# Editing a nanobody against a bacterial DUF1653 protein

The surface covered by the binder was built mostly from strands and loops, and it mixed aromatic rings with charged and polar side chains. It belonged to a bacterial DUF1653 domain-containing protein, possibly represented here by a single domain.

Target sequence: MSDLITPGKYMHYKGNVYEVLGTAKHSETEEDLVLYFPAKTPGQLWVRPLAMFLEYIELNGEKTQRFKKIQ

Starting nanobody sequence: QVQLVESGGGLVQAGGSLRLACIASGRTSSIKMMAWFRQAPGKEREFVAAITWSGGRTYYGESVKGRFTISRDNAKNTVYLQMNRLKPEDTAVYFCAADIDPVYLNLEPSGFDFWGQGTQVTVSS

This is the structural model for those sequences.
């Protein structure tokens, strides 16, 4: 597991909470993917590239973390 | 960094039609989805329709399905809502919204980053 991400609750900048289970490698590209699901509606596992998950985005001229660990 | 301006609202008799437009400006290349919501006095904001910016996939609220059509003109950074067979219960302020990071399909107001100021639609009997 990357030191940059640990399992737990993360808050998206829109305010919704997601459970991160960990990471996996894409078998063909070797890209690291974050495994997660919305805390409110567990049941469907989603993935997103690790770099995109950790990215800062620009909102109203300010850089904001896309996802921020909260637990 | 995204500004949304609605137009096309007004007063119309029941059974009539209106076409709303929402023009996006600023950092429009970041937009992934656009939507229309509406809010009647004393009620919560209700999802009306949404369209993906790329691919043109559409979604509709159950109360408007078959009567309303959402469309886009990417060259003009504009999303339209064609409202047909209007009913008095369609009376509301209609808001345009934009989503720049759709983590999953979330059609609640909390899924959208930028909002217009709204345009009034009034349907008289």
């Amino acid at each position: 597991m990357s030191d940059l991400i640990t399992p737990g609750k993360y808050m998206h900048y829109k305010g919704n909470v997601y459970e991160v289970l960990g990471t996996a490698k894409h078998s063909e590209t070797e890209e690291d993917l974050v495994l997660y699901f919305p805390a409110k509606t567990p049941g469907q596992l989603w993935v997103r590239p690790l770099a995109m998950f950790l990215e800062y985005i620009e909102l109203n001229g300010e850089k904001t973390q896309r996802f921020k660990k909260i637990q | 960094q995204v500004q949304l301006v609605e137009s096309g609202g007004g007063l119309v008799q029941a059974g009539g039609s209106l076409r709303l437009a929402c023009i996006a400006s600023g950092r429009t290349s970041s937009i992934k989805m656009m939507a229309w919501f509406r809010q009647a006095p004393g009620k919560e904001r209700e999802f009306v329709a949404a369209i993906t910016w790329s691919g043109g996939r559409t979604y509709y609220g159950e109360s408007v399905k078959g009567r309303f059509t959402i469309s886009r003109d990417n060259a003009k950074n504009t999303v339209y809502l064609q409202m047909n067979r209007l009913k008095p219960e369609d009376t509301a302020v209609y808001f345009c919204a934009a989503d720049i990071d759709p983590v999953y399909l979330n059609l609640e107001p909390s899924g959208f980053d930028f909002w217009g100021q709204g345009t009034q639609v009034t349907v008289s009997s």

Residues are numbered sequentially along each chain, not by an antibody scheme. All structures and binding changes were predicted by computation, and none was confirmed by measurement.

A script chose the edits. Each variant was built on, and compared with, the best design so far, called the reference. The first reference was the starting nanobody, which had no reliable modelled placement on the target.

## Aspartate 99 to phenylalanine

Binder Asp99, in CDR3, had no contacts that could be assigned. The thing to know about this edit is that it weakened the predicted interaction. The variant could not be placed reliably either, so contacts offered no explanation.

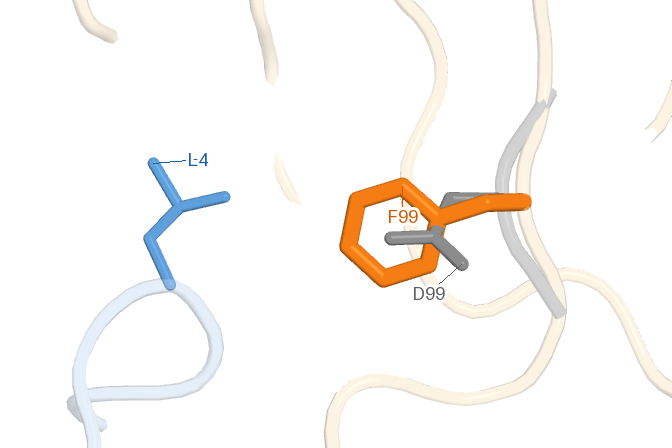
Aspartate 99 to phenylalanine near target Leu4, with the old side chain gray, the new one orange and target residues blue. These views use one predicted model apiece and draw its polar contacts as dashes; the discussion ignores those that don't recur across predictions.

## Arginine 27 to histidine, aspartate 101 to serine

Neither binder residue, Arg27 in CDR1 or Asp101 in CDR3, had known partners yet. Introduced together, the edits compromised the predicted affinity. The placement stayed uncertain, and neither edit could be singled out.

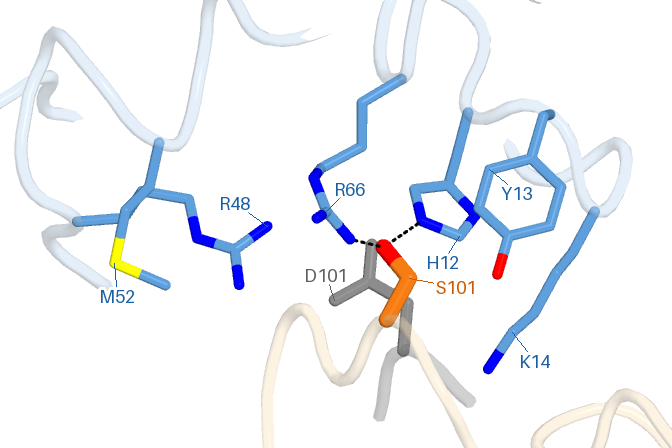
Aspartate 101 to serine, with target His12, Lys14, Arg48 and Arg66.

## Proline 102 to arginine

Binder Pro102, in CDR3, likewise had no assignable contacts. In this variant, predicted binding was greatly enhanced, and it became the reference. A credible complex emerged, with the backbone of Arg102 hydrogen-bonded to target Arg48. Since that bond did not use the new side chain, removing proline's rigid ring may have let the loop adopt a shape that fitted.

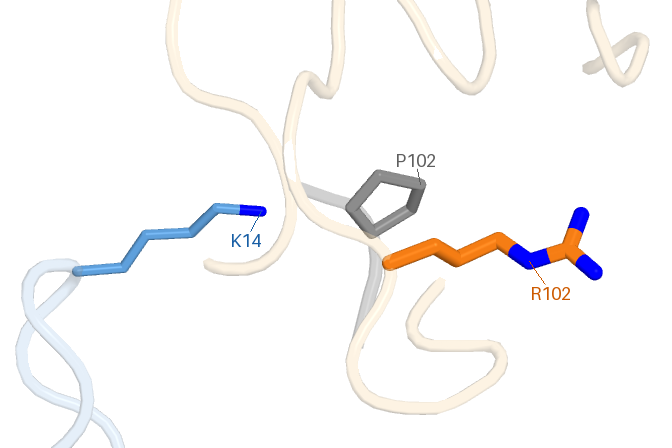
Proline 102 to arginine, with target Lys14.

## Serine 54 to arginine

Binder Ser54, in CDR2, made no lasting contact with the target. This variant was predicted to bind less tightly than the reference and was dropped. Arginine found no steady partner either, leaving the decline unexplained.

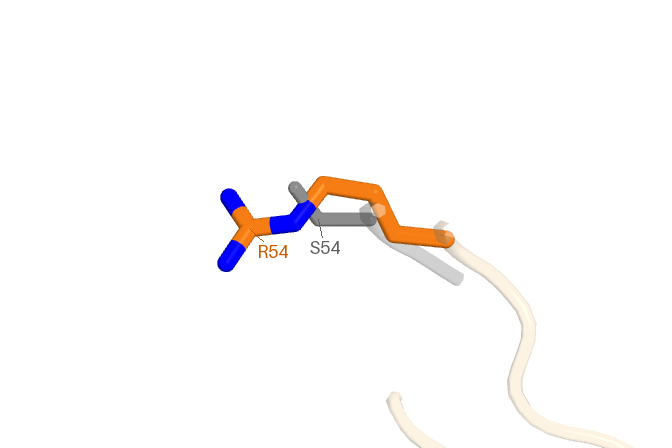
Serine 54 to arginine, with no target residue close enough to draw.

## Tyrosine 104 to valine

Binder Tyr104, in CDR3, rested against target Tyr18, Pro38 and Trp46. With valine there, predicted affinity decreased, and the edit was discarded. Valine kept Pro38 and Trp46 but lost Tyr18, probably because it was too short to span the patch.

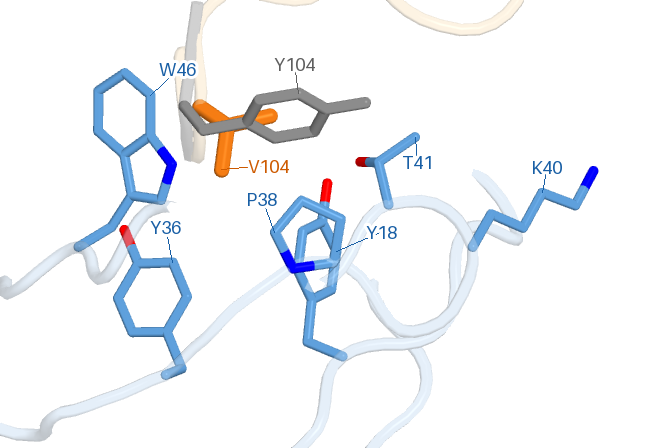
Tyrosine 104 to valine, with target Tyr18, Pro38 and Trp46.

## Aspartate 99 to tryptophan, arginine 102 to tyrosine

Binder Asp99 formed a salt bridge with target Lys14, and Arg102 had its backbone bond to target Arg48. This pair greatly weakened the predicted interaction and was rejected. No dependable binding mode remained. Losing the charge opposite Lys14 was a plausible cause, though tyrosine may also have disturbed the loop.

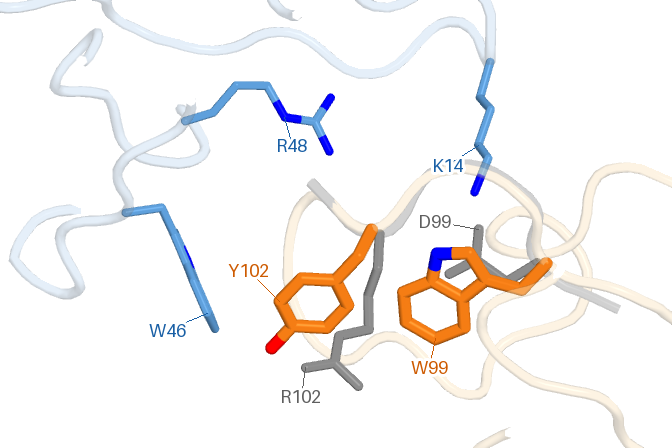
Aspartate 99 to tryptophan and arginine 102 to tyrosine, with target Lys14, Trp46 and Arg48.

## Glutamate 108 to threonine, aspartate 113 to threonine

In the binder's CDR3, Glu108 had no stable partner. Asp113 hydrogen-bonded to target Tyr13, lay against Tyr13 and Lys14, and formed a salt bridge with the lysine. Together, the threonines severely compromised predicted affinity and were not kept. The model lost its defined placement. Asp113 was the likelier source, since neutral threonine cannot form a salt bridge.

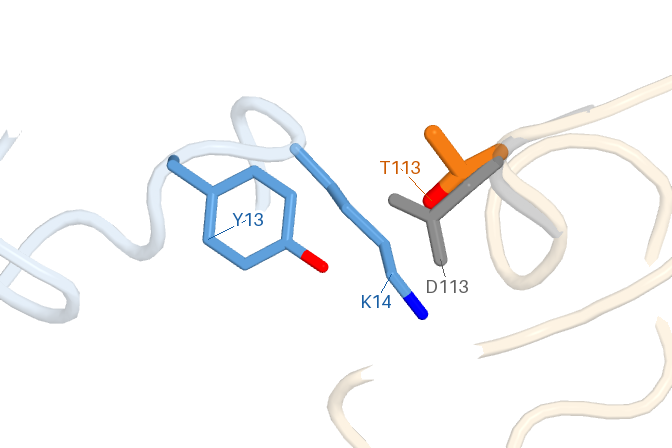
Aspartate 113 to threonine, with target Tyr13 and Lys14.

## Serine 110 to isoleucine

Binder Ser110, in CDR3, made a backbone hydrogen bond with target Asn16. Predicted binding was diminished in this variant, so serine stayed. Isoleucine only grazed target Lys14 and Asn16, and a salt bridge between binder Arg27 and target Glu58 also disappeared. The branched, nonpolar side chain may have pushed the backbone away from Asn16.

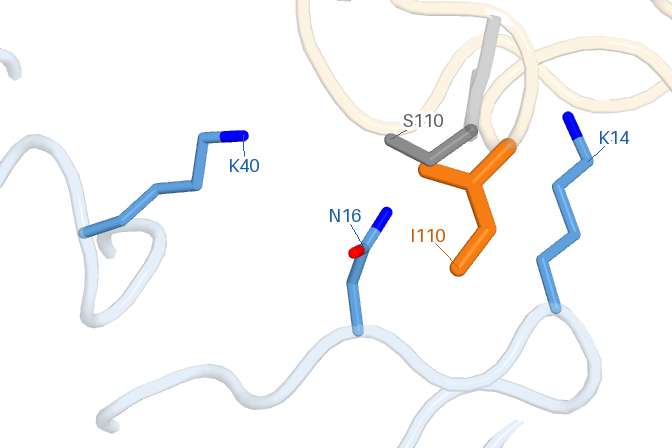
Serine 110 to isoleucine, with target Lys14, Asn16 and Lys40.

## Serine 110 to threonine, aspartate 113 to threonine

Binder Ser110 held target Asn16, while Asp113 engaged Tyr13 and Lys14. This variant was predicted to bind far less tightly and was set aside. It could not be positioned with confidence. Threonine 113 had now appeared in two such pairs, which pointed toward the lost aspartate without isolating it.

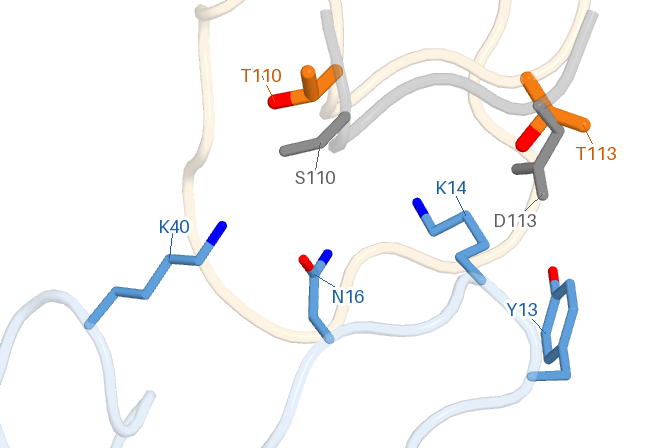
Serine 110 and aspartate 113 to threonine, with target Tyr13, Lys14 and Asn16.

## Valine 103 to proline, tyrosine 104 to tryptophan

Binder Val103, in CDR3, nestled among target His12, Tyr18, Tyr36 and Phe67, with a backbone hydrogen bond to Tyr36. Tyr104 covered target Tyr18, Pro38 and Trp46. With both edits, predicted affinity increased, and the variant became the reference.

Proline kept valine's contacts, and tryptophan extended tyrosine's to target Thr41. Proline may have stiffened the loop while the larger ring buried more surface, but their shares could not be separated. The gain came despite the loss of the salt bridges from binder Arg27 and Asp99 and the backbone bond from Arg102.

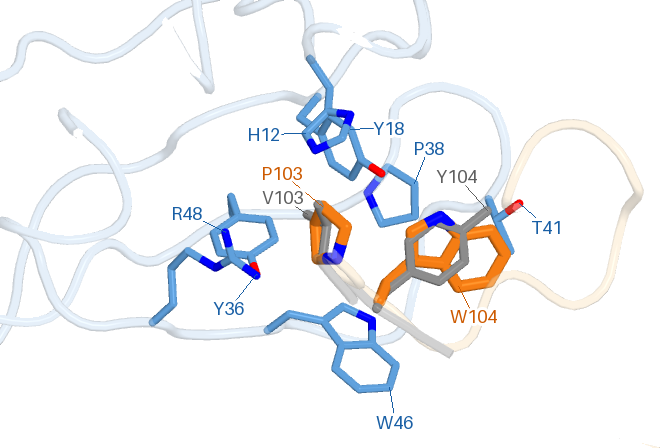
Valine 103 to proline and tyrosine 104 to tryptophan, with target His12, Tyr18, Tyr36, Pro38, Thr41 and Trp46.

## Proline 103 to asparagine, serine 110 to alanine

Binder Pro103 occupied the target's aromatic pocket, and Ser110 bonded to target Asn16. These edits sharply weakened the predicted interaction and were discarded. No trustworthy complex resulted. Polar asparagine was probably ill suited to a pocket lined with rings, although the missing serine hydroxyl could also have mattered.

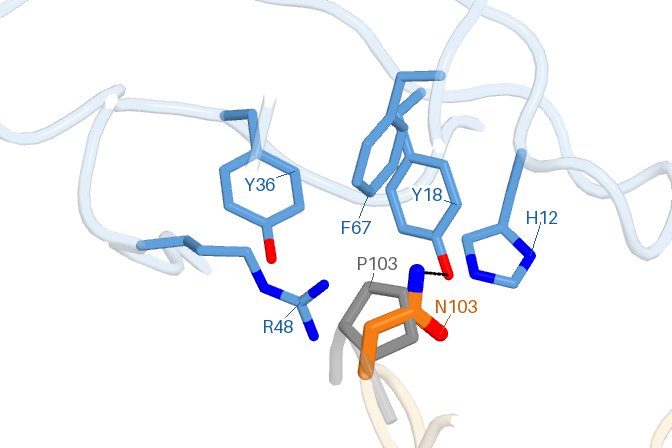
Proline 103 to asparagine, with target His12, Tyr18, Tyr36 and Phe67.

## Leucine 105 to proline

Binder Leu105, in CDR3, only brushed target Trp46. Introduced into the binder, proline roughly conserved the predicted affinity, and the reference stood. It settled against Trp46, and the bonds from binder Arg27, Asp99 and Arg102 returned. Evidently, extra contacts did not guarantee a better prediction.

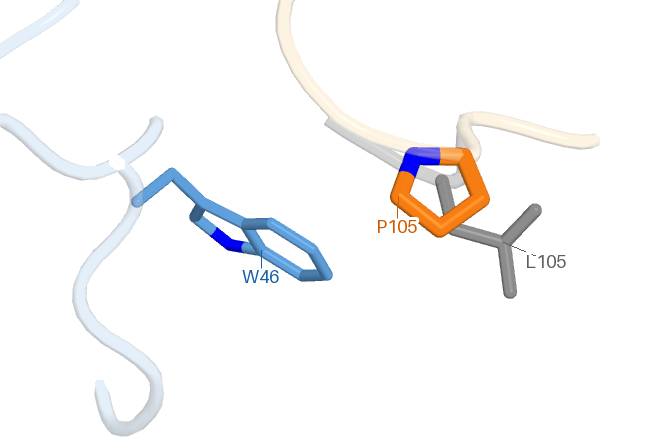
Leucine 105 to proline, with target Trp46.

## Aspartate 101 to threonine, serine 110 to tyrosine

Binder Asp101 formed salt bridges with target Arg48 and Arg66, a hydrogen bond with His12 and a backbone bond with Lys14. It also lay against His12, Tyr13 and Arg66, while Ser110 held target Asn16. Predicted binding was greatly diminished, and the pair was dropped. The placement became uncertain. Threonine could not balance the arginines' charge, and tyrosine may have crowded Asn16, so either edit could have been responsible.

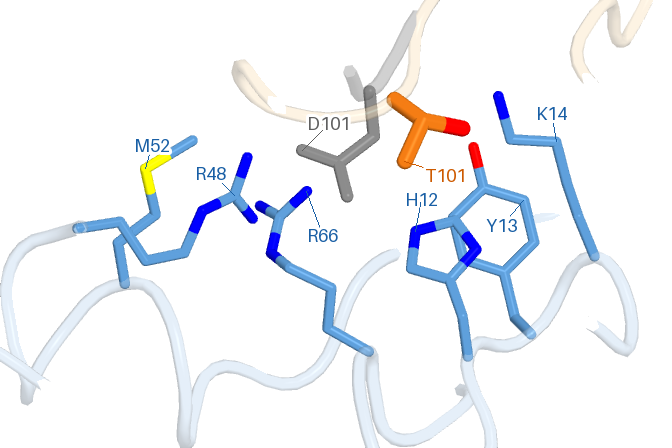
Aspartate 101 to threonine, with target His12, Lys14, Arg48 and Arg66.

## Serine 54 to arginine on the current reference

Binder Ser54 still had no steady target partner. This time the variant was predicted to bind about as tightly as the reference, and it was not adopted. Arginine again made no lasting contact, though binder Arg27 regained its salt bridge with target Glu58. The same edit could thus fare differently on different backgrounds.

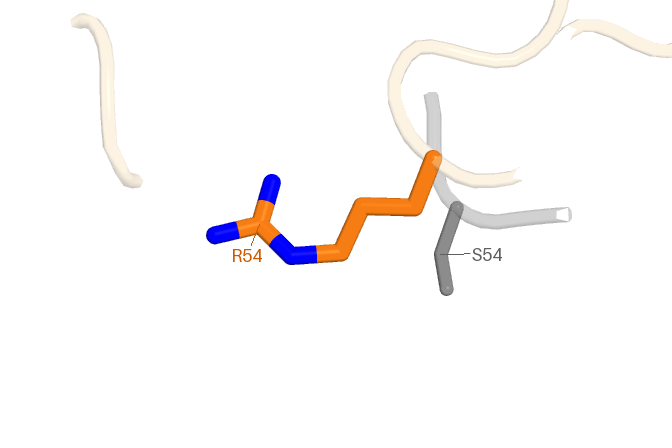
Serine 54 to arginine, with no target residue near enough to show.

## Glycine 55 to serine, aspartate 99 to glutamate

Binder Gly55, in CDR2, had no persistent contact, and Asp99 now only skimmed target Lys14. With these edits, predicted affinity rose, and the variant became the reference. Ser55 gained no steady partner, whereas Glu99 formed a salt bridge with Lys14. Glutamate's extra methylene probably brought the charge within reach, though an indirect effect of serine could not be excluded.

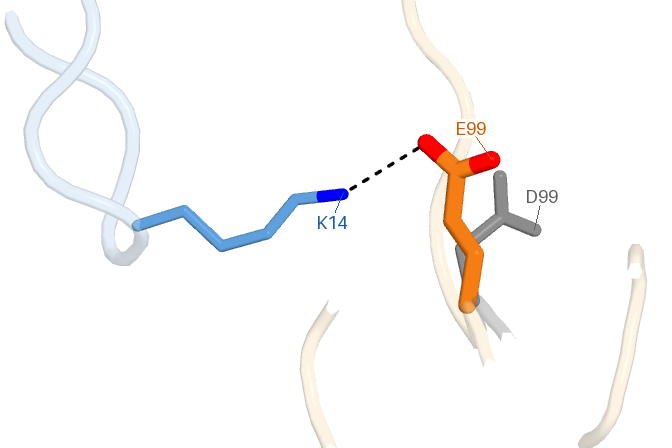
Aspartate 99 to glutamate, with target Lys14.

## Leucine 105 to proline on the current reference

Binder Leu105 still made only glancing contact with target Trp46. The edit left the predicted interaction essentially alone, and leucine was retained. Proline again sat against Trp46, suggesting that closer packing there added little.

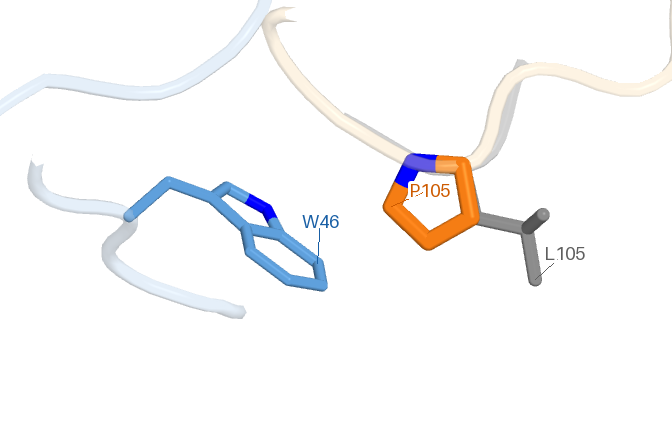
Leucine 105 to proline, beside target Trp46.

## Phenylalanine 112 to histidine, aspartate 113 to tryptophan

Binder Phe112, in CDR3, lightly touched target Lys14, and Asp113 bonded to Tyr13 and Lys14. Together, the edits badly compromised predicted affinity and were rejected. The binder no longer had a reliable position. Tryptophan removed a charge and added bulk, a likely cause, though histidine's share was unknown.

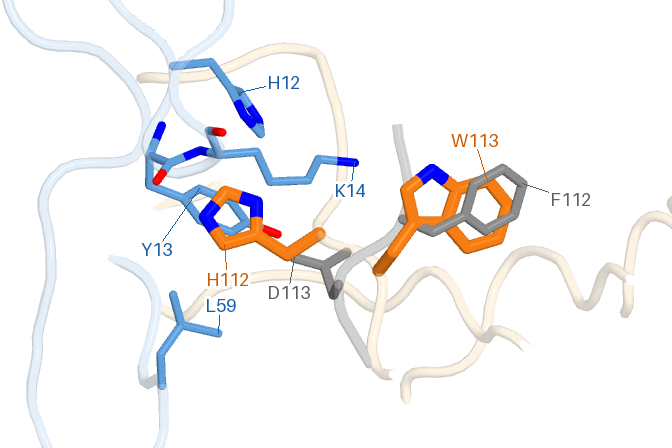
Phenylalanine 112 to histidine and aspartate 113 to tryptophan, with target His12, Tyr13, Lys14 and Leu59.

## Tryptophan 104 to leucine

Binder Trp104 lay across target Tyr18, Pro38, Thr41 and Trp46, and in this reference also hydrogen-bonded to Tyr18. Predicted binding was greatly diminished, so tryptophan stayed. Leucine lost Thr41 and the hydrogen bond, and binder Ser110 lost its backbone bond to target Asn16. As with valine, hydrophobicity alone seemed insufficient without a broad ring bearing a polar group.

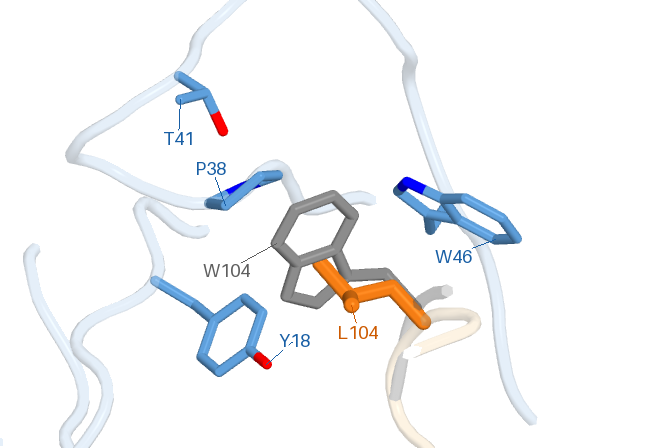
Tryptophan 104 to leucine, with target Tyr18, Pro38, Thr41 and Trp46.

## Aspartate 101 to glycine, phenylalanine 112 to arginine

Binder Asp101 sat between target His12, Arg48 and Arg66, and Phe112 grazed target Lys14. This variant was predicted to bind far less tightly and was discarded. No credible placement survived. Glycine removed the carboxylate, and arginine brought positive charge near Lys14. Both probably disfavored a basic surface, but neither was tested alone.

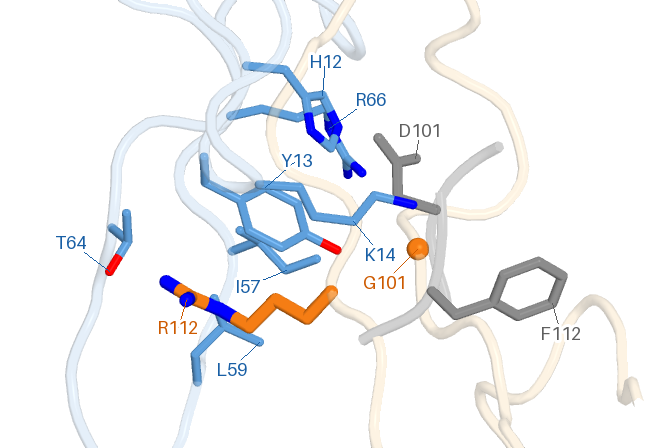
Aspartate 101 to glycine and phenylalanine 112 to arginine, with target His12, Lys14, Leu59 and Arg66.

## What this target wants from a binder

The best design came from the variant with glycine 55 to serine and aspartate 99 to glutamate, and it also carried Arg102, Pro103 and Trp104. It was predicted to bind far better than the start, through a confidently modelled interface.

Final sequence: QVQLVESGGGLVQAGGSLRLACIASGRTSSIKMMAWFRQAPGKEREFVAAITWSSGRTYYGESVKGRFTISRDNAKNTVYLQMNRLKPEDTAVYFCAAEIDRPWLNLEPSGFDFWGQGTQVTVSS

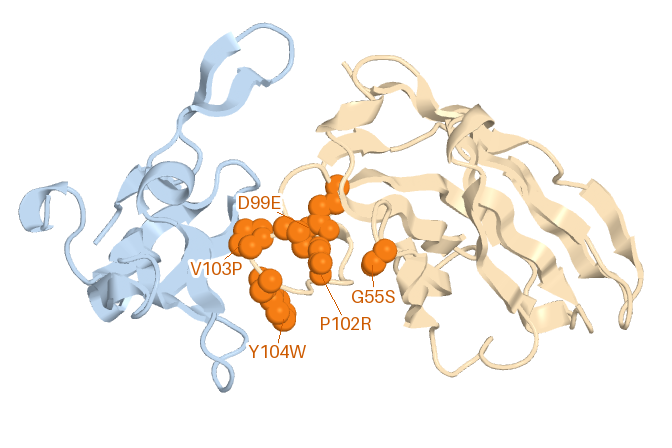
The final complex, with the target pale blue, the binder pale orange and side chains that differ from the start as orange spheres.

CDR3 carried that interface. The predictions favored acidic side chains opposite the target's basic ones: binder Glu99 and Asp113 at Lys14, and Asp101 at Arg48 and Arg66. They also favored a compact nonpolar residue at binder position 103, in the pocket of target His12, Tyr18, Tyr36 and Phe67, and a large aromatic at 104, over target Tyr18, Pro38, Thr41 and Trp46. Small, polar Ser110 suited target Asn16, and the backbone of neighboring Gly111 bonded to target Lys14. At binder position 102, arginine was strongly preferred to proline, perhaps for the loop shape it allowed.

The predictions argued against proline at 102, aliphatic residues at 104 and bulk at 110. They also disfavored removing the interface acids or putting asparagine at 103, although that evidence came largely from paired edits. Arginine at 54 and proline at 105 offered no predicted gain.